Antibody variants against a DUF982 domain-containing protein from Rhizobiaceae

Target sequence: MLAEVYFSVPMIVSFPNGLTRTFESLHDTLDFLENEWPLRHGERYQRACRKCRAALCKQTPVAVAREAFIAACLEAGLPVEAMPPAWHRSGTSSPPRMSA

Starting Fv and first template, with heavy and light chains each numbered sequentially: VH: QITLKESGPTLVKPTQTLTLTCTVSGFSLTSSSVNWIRQPPGKALEWLGVIAINGYTWYNAAFMSRLTITKDNSKNQVVLTMNNMDPVDTATYYCARDNGKDNFLLFAYWGQGTLVTVSS VL: DIQMTQSPSSLSASVGDRVTITCKASQDIDKGLAWYQQKPGKAPKLLIYDATSRLTGVPDRFSGSGYGTDFTFTISSLQPEDIATYFCQQDNKLPVTFGQGTKLEIK

Predicted complex (target, then binder):
């Protein structure tokens, strides 16, 4: 099994009941998809799972898996935002890079 | 034996808030999601939403502005709150669990349902 | 939302008949379709999932087929206890949606 793979820019997902969850790694993201996601047949869901697994095996870029997960969240009506840089919690002048 | 049971008022006046409680037995709310689904008389079932094992929720967008699902794992209870009830919300309300380990929205376990009538 | 349309809306058949009910999705749902039986005053009972798979304990006279947008539910030899409303459900996209149902009666 591969070491934990971290996103360069974590994702923050917001839920209708007011909870938020920060996704920092492929392993955390895949665990959420496999254990907490309510649908198992959606195209965006299944693609997110495939891309996360492939990225853990270094078969696809981490950024592709990240974008696949974002697409699944948006399809399910869950807003996603990039985590601000730790040293710039608000008002950042530079957008985060969208890369592994 | 896995069971779910809905409880709460059976008559609600328009504009009031509905609160229904689903009490579960035979499984833990930390290991399975619980859904709320309703059926207006003579009409198709409507999925309202789901609360997952760690409390994350997905709601049907059609009801999102007035729907809240919460739970208390220690009490084995899942609570549906629906604001601003209207006569068109008259339905039998069910709580349901999916088939478990695969996290499918395949509702293999249902409560008996409770009819909620919304009228003046 | 994905709209699920069933045909027919009601159906009358004799014991021993082969019964066929169809379900059409407004967009491609792959194999993400389930079939339920609901008797009056009761909660629905899941029969078929993934379009073709019977849940454990469901009699083999019940079957499902289809892929994509067109799905079929079949009772190979109707029994008196099969009087119910039958409906499909898609689980491909949120919100999950259900067909309006087919009421099955015995002649």
């Amino acid at each position: 099994m591969l070491a934990e793979v971290y996103f360069s820019v974590p994702m923050i997902v917001s839920f209708p009941n007011g909870l938020t969850r920060t996704f920092e790694s492929l392993h955390d993201t895949l665990d959420f998809l496999e254990n907490e996601w309510p649908l198992r047949h959606g195209e965006r869901y299944q693609r997110a799972c495939r891309k996360c697994r492939a990225a853990l095996c270094k078969q696809t870029p981490v950024a592709v898996a990240r974008e696949a997960f974002i697409a699944a969240c948006l399809e399910a009506g869950l807003p996603v935002e990039a985590m601000p840089p730790a040293w710039h919690r608000s008002g950042t002048s530079s957008p985060p890079r969208m890369s592994a | 034996q896995i069971t779910l049971k809905e409880s709460g008022p059976t008559l609600v006046k328009p504009t009031q808030t509905l609160t229904l409680t689903c009490t579960v037995s035979g499984f833990s709310l930390t290991s399975s999601s619980v859904n709320w689904i309703r059926q207006p008389p003579g009409k198709a079932l409507e999925w309202l939403g789901v609360i997952a094992i760690n409390g994350y929720t997905w709601y049907n967008a059609a009801f999102m502005s007035r729907l809240t699902i919460t739970k208390d794992n220690s009490k084995n209870q899942v609570v549906l709150t629906m604001n601003n009830m209207d006569p068109v919300d008259t339905a039998t309300y069910y709580c349901a669990r999916d088939n478990g380990k695969d996290n499918f929205l395949l509702f293999a376990y249902w409560g008996q349902g409770t009819l909620v009538t919304v009228s003046s | 939302d994905i709209q699920m349309t069933q045909s027919p809306s009601s159906l009358s058949a004799s014991v021993g008949d082969r019964v066929t009910i169809t379900c059409k999705a407004s967009q491609d749902i792959d194999k993400g379709l389930a079939w339920y039986q609901q008797k009056p005053g009761k909660a629905p009972k899941l029969l078929i999932y993934d379009a073709t798979s019977r849940l454990t304990g469901v009699p083999d006279r019940f079957s499902g087929s289809g892929y994509g947008t067109d799905f079929t539910f079949t009772i190979s030899s109707l029994q008196p206890e099969d009087i119910a409303t039958y409906f499909c459900q898609q689980d491909n996209k949120l919100p999950v949606t259900f067909g309006q149902g087919t009421k099955l009666e015995i002649k």

All structures and binding effects here are predictions, not measurements, and may be mistaken.

1. What happens when heavy F104E is combined with light N92L? Result: The design scores far below the template. In the template, heavy F104 rests against target R40, while light N92 hydrogen-bonds to the backbone of target H41 and G42. The variant cannot be placed reliably on the target, and the effects of the two edits cannot be separated.

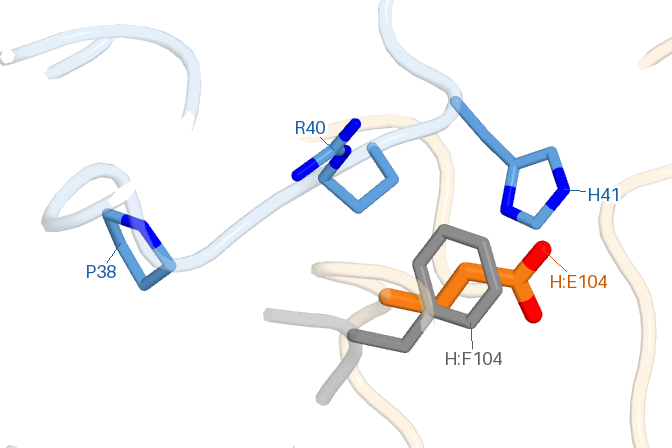
Heavy F104E is overlaid on the template's pose near target P38, R40 and H41, with the old side chain gray, the new one orange and target residues blue. Each close-up shows one of several predicted models, with close polar atoms joined by dashes; only those that persist from model to model count as bonds in the text.

2. How does heavy N54E fare? Result: Predicted binding is reduced. Heavy N54, in CDR-H2, touches target E36 and hydrogen-bonds to it through both backbone and side chain. Glutamate may be repelled by that acidic neighbor in this template, but its position is too uncertain to tell.

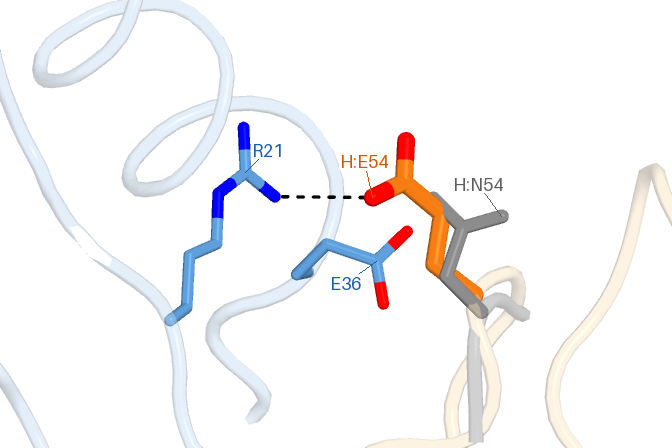
Heavy N54E is shown with target R21 and E36.

3. What do heavy F104E and L105W do together? Result: The design ranks far worse. In the template's CDR-H3, heavy F104 meets target R40 and heavy L105 lies against target P38 and L39. No dependable pose emerges for the variant. Tryptophan may be too bulky here, but F104E, shared with design 1, could also account for the loss.

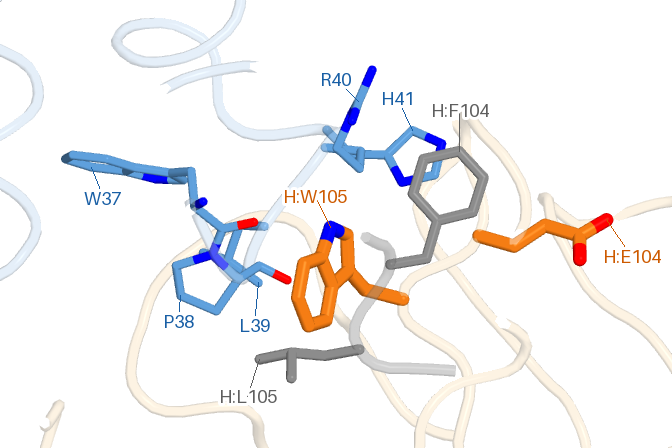
Heavy F104E and L105W are overlaid on the template's pose beside target W37, P38, L39, R40 and H41.

4. What is the effect of light L94V? Result: The design is expected to be a much weaker binder. Light L94, in CDR-L3, makes a hydrophobic contact with target L39. Valine is also nonpolar but is shorter and may not reach, although there is no reliable model of the complex to confirm this.

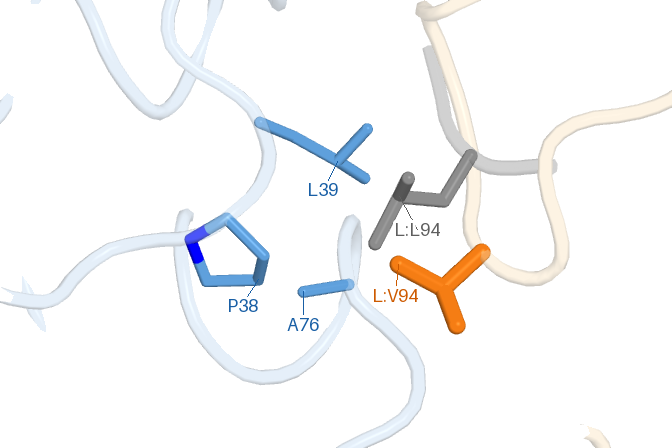
Light L94V appears with target P38, L39 and A76.

5. Where does a design with heavy I53V and Y56G rank? Result: It ranks far worse than the template. Heavy I53 touches target E36, and the heavy Y56 ring lies against target F15, L19, R21, F32 and E36. The variant's pose is unresolved, but glycine has no side chain to cover this largely hydrophobic patch. I53V may also contribute.

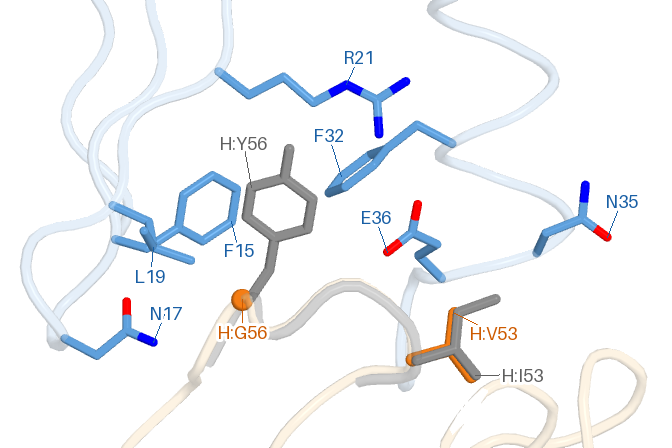
Heavy I53V and Y56G are overlaid on the template's pose near target F15, L19, R21, F32 and E36.

6. What does heavy Y56N do alone? Result: Predicted binding is greatly reduced, and the antibody has no clear placement. Asparagine is small and polar, so it probably cannot replace an aromatic ring against target F15, L19 and F32. That reading also fits the glycine in design 5.

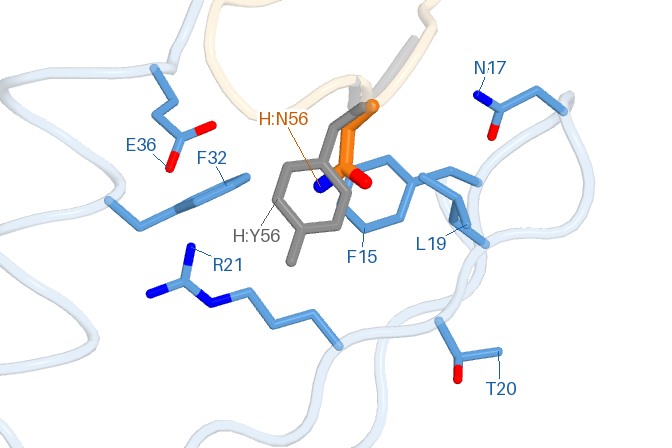
Heavy Y56N is overlaid on the template's pose among target F15, L19, R21, F32 and E36.

7. How does light N92K compare with the template? Result: It scores far below. Light N92 hydrogen-bonds to the target backbone at H41 and G42, whereas the lysine's contacts cannot be assigned with confidence. A compact amide may suit this loop better than a long, charged side chain or the leucine of design 1.

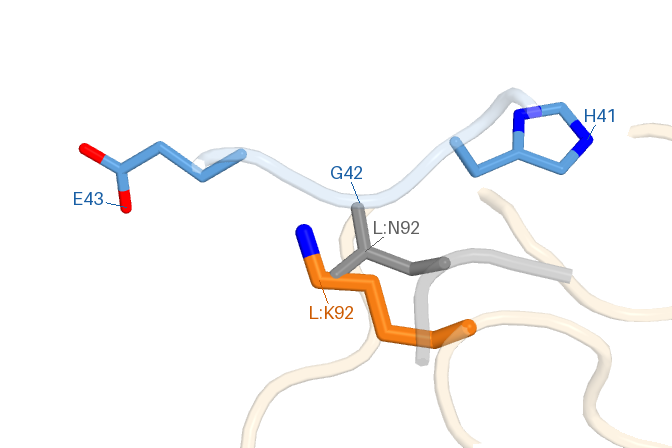
Light N92K is drawn beside target H41, G42 and E43.

8. What follows from heavy T57F? Result: The design is expected to be a far weaker binder. Heavy T57 sits against target N17 and hydrogen-bonds to its backbone and side chain. Phenylalanine lacks the hydroxyl and may crowd this loop, though the variant gives no trustworthy pose.

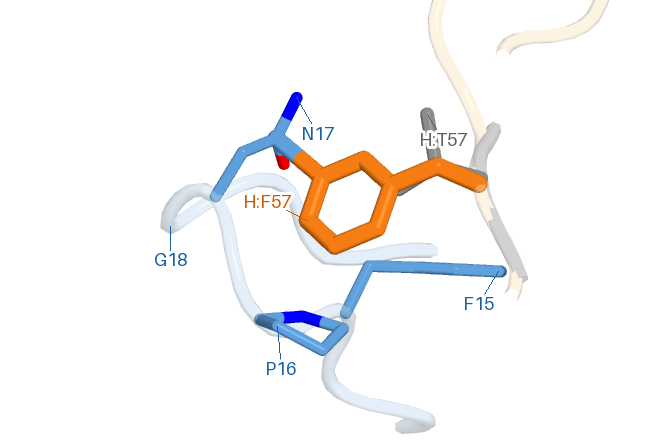
Heavy T57F is shown with target F15, P16, N17 and G18.

9. How does heavy I53N affect the ranking? Result: The design ranks worse. Isoleucine leans on target E36, but asparagine keeps no consistent contact. Heavy N54 also loses its packing against that glutamate, while light L94 gains contact with target A76. A nonpolar side chain at heavy 53 may help seat CDR-H2.

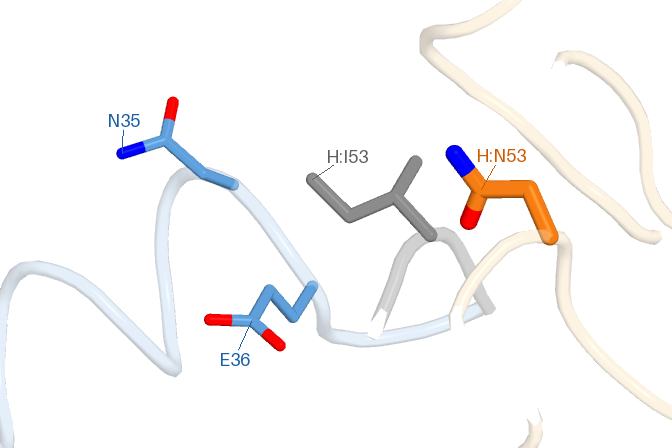
Heavy I53N appears beside target N35 and E36.

10. What happens with heavy F104R and light D91L? Result: Predicted binding is improved. Where phenylalanine rests on target R40, heavy R104 hydrogen-bonds to the target N35 backbone and meets target P38 through packing and a backbone-to-backbone hydrogen bond, despite the like charge of R40 nearby. Light L91 gives up the aspartate's hydrogen bond to target H41 and only grazes target L39 and H41. Meanwhile, heavy N103 gains a hydrogen bond to target H41, and light V96 meets target L39. Either edit could be responsible, and both enter the template.

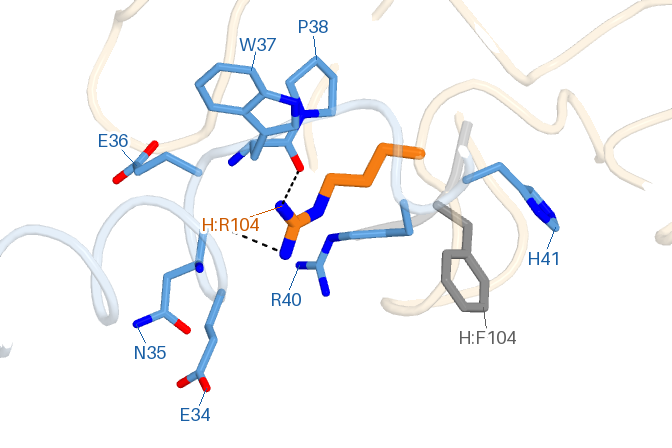
Heavy F104R is shown among target N35, E36, P38, R40 and H41.

11. How do heavy I53L and Y59V fare together? Result: The design scores above the template. Heavy 53 only brushes target N35 and E36 before and after, and heavy V59 touches target P16 as the tyrosine does. Heavy N54 gains a backbone hydrogen bond to target E36, but the edited residues' own contacts do not explain the improvement. Both edits are carried forward.

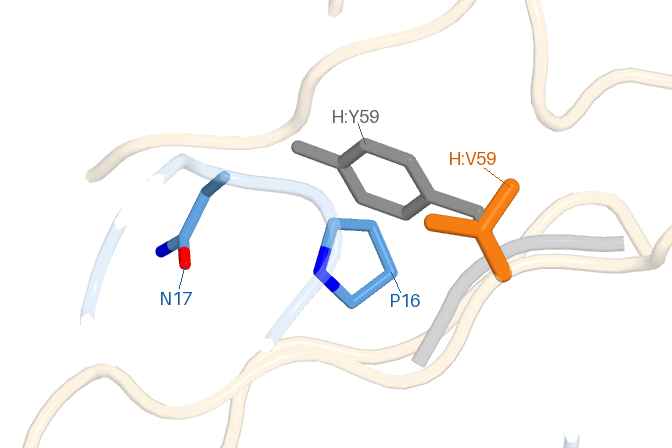
Heavy Y59V is drawn with target P16 and N17.

12. What is the effect of heavy W58M? Result: Predicted binding is sharply reduced. Heavy W58 nestles among target F15, F32, E36, W37, P38 and L78. The variant cannot be positioned with confidence, and a slender, flexible methionine probably cannot fill the space taken by the broad indole ring.

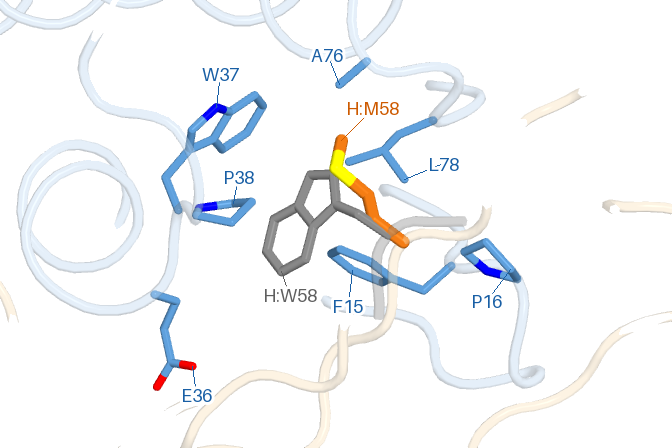
Heavy W58M is overlaid on the template's pose near target F15, E36, W37, P38 and L78.

13. Where do heavy A52R and T57I place the design? Result: It ranks far worse. Heavy A52 scarcely reaches target E36, whereas arginine presses against it and hydrogen-bonds to the target backbone at N35 and E36. Heavy I57 touches target P16 and N17 but loses threonine's hydrogen bond to the N17 backbone. Other contacts form, including a hydrogen bond from heavy R104 to target Y45, yet heavy V50, W58 and R104 lose contacts with target P38, E36 and N35, respectively. Either crowding by arginine or the missing hydroxyl could outweigh the gains.

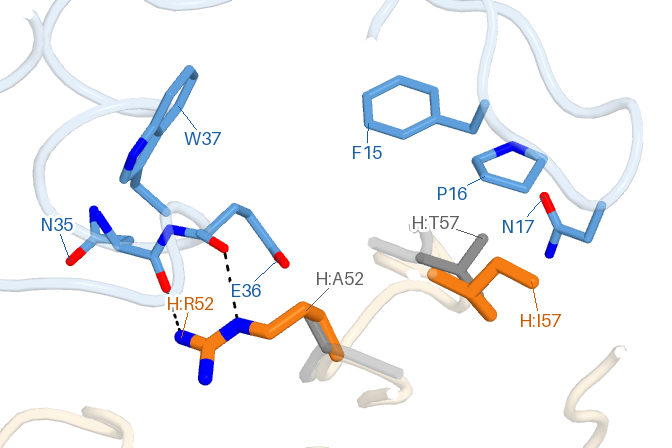
Heavy A52R and T57I appear with target P16, N17, N35 and E36.

14. What do heavy A52K and N54G do? Result: The design is expected to be a weaker binder. Lysine adds packing against target E36, while glycine keeps only the backbone hydrogen bond to it. Some neighboring contacts form, but heavy V50, W58 and R104 lose the same ones as in design 13. This suggests that a long side chain at heavy 52 disturbs its neighbors, though neither design isolates it.

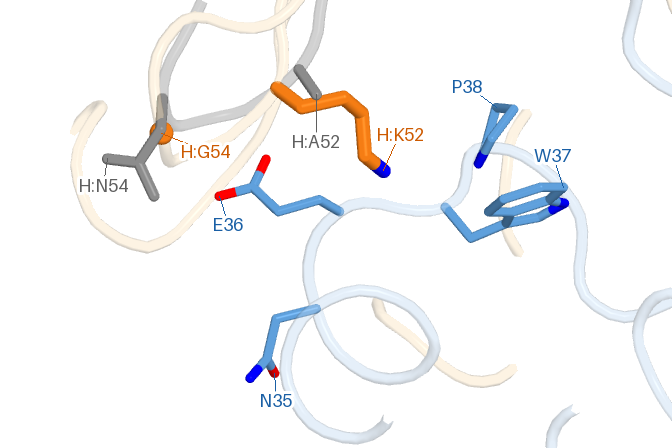
Heavy A52K and N54G are shown with target N35, E36, W37 and P38.

15. How does heavy N103T with light G32P compare? Result: Predicted binding is essentially unchanged, and neither edit is kept. Heavy N103 skims the target loop from P38 to H41, and threonine makes no lasting contact. In CDR-L1, proline turns a glancing touch on target H41 into packing. That gain may offset losses elsewhere, including backbone hydrogen bonds from heavy D102 and R104 to the same loop.

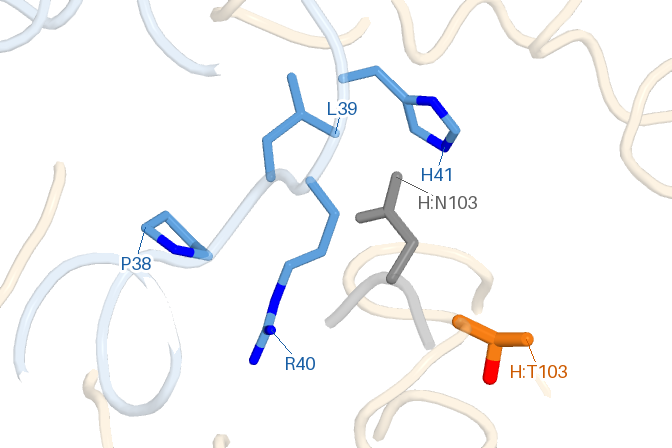
Heavy N103T is drawn near target P38, L39, R40 and H41.

16. What does heavy N54E do in the current template? Result: The design ranks better and becomes the template. Glutamate loses asparagine's side-chain hydrogen bond to target E36 but keeps the backbone bond and packing, and it adds a salt bridge to target R21. Heavy D102 also trades a backbone hydrogen bond to target R40 for a salt bridge. These charge pairs plausibly outweigh repulsion from target E36. The same edit ranks worse in design 2, so its value appears to depend on the edits adopted since.

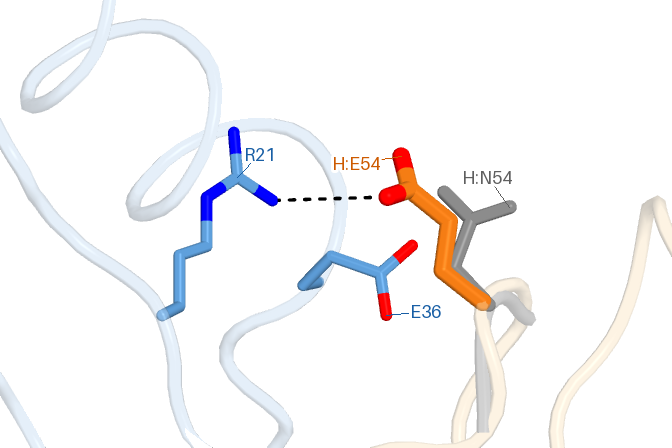
Heavy N54E appears alongside target R21 and E36.

17. What happens with heavy E54I and T57N? Result: The design scores far below the template. Isoleucine keeps the packing and backbone hydrogen bond to target E36 but cannot pair with target R21, and the salt bridge from heavy D102 to target R40 also disappears. Heavy N57 retains the contacts with target N17 and adds one with target P16. The lost charge pairs are a plausible cause, but T57N may share the blame.

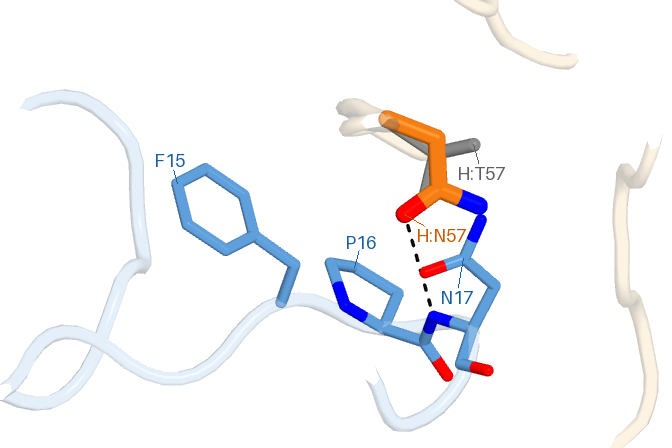
Heavy T57N is shown beside target F15, P16 and N17.

Design 16 is the best overall and ranks far better than the start. It carries heavy I53L, N54E, Y59V and F104R with light D91L, and its interface is modelled with confidence.

Final sequence: VH: QITLKESGPTLVKPTQTLTLTCTVSGFSLTSSSVNWIRQPPGKALEWLGVIALEGYTWVNAAFMSRLTITKDNSKNQVVLTMNNMDPVDTATYYCARDNGKDNRLLFAYWGQGTLVTVSS VL: DIQMTQSPSSLSASVGDRVTITCKASQDIDKGLAWYQQKPGKAPKLLIYDATSRLTGVPDRFSGSGYGTDFTFTISSLQPEDIATYFCQQLNKLPVTFGQGTKLEIK

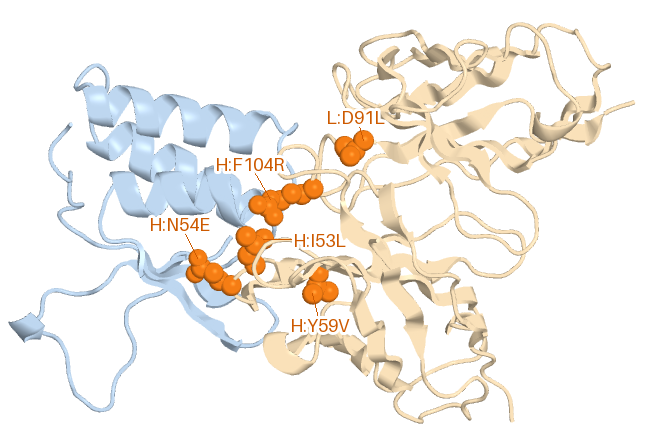
The final complex is shown with the target pale blue, the binder pale orange and side chains that differ from the start as orange spheres.

The predictions favor a binder built around aromatic rings at heavy Y56 and W58, which cover the hydrophobic surface around target F15 and F32. Leucines at heavy 105 and light 94 suit the target's P38 and L39 stretch. Compact polar residues are favored near target loops: threonine at heavy 57 for N17, and asparagine at light 92, although its starting hydrogen bonds are not among the final contacts. Within the final combination, heavy E54 and D102 supply acidic partners for target R21 and R40, while heavy R104 reaches the target N35 backbone. Heavy R104 with light L91, and heavy L53 with V59, are supported only as pairs.

The predictions disfavor replacing either aromatic ring with a smaller side chain, shortening light L94, or placing asparagine at heavy 53, phenylalanine at heavy 57 or lysine at light 92. Long basic residues at heavy 52, glutamate at heavy 104 and tryptophan at heavy 105 also look unfavorable, though each is seen only alongside another edit.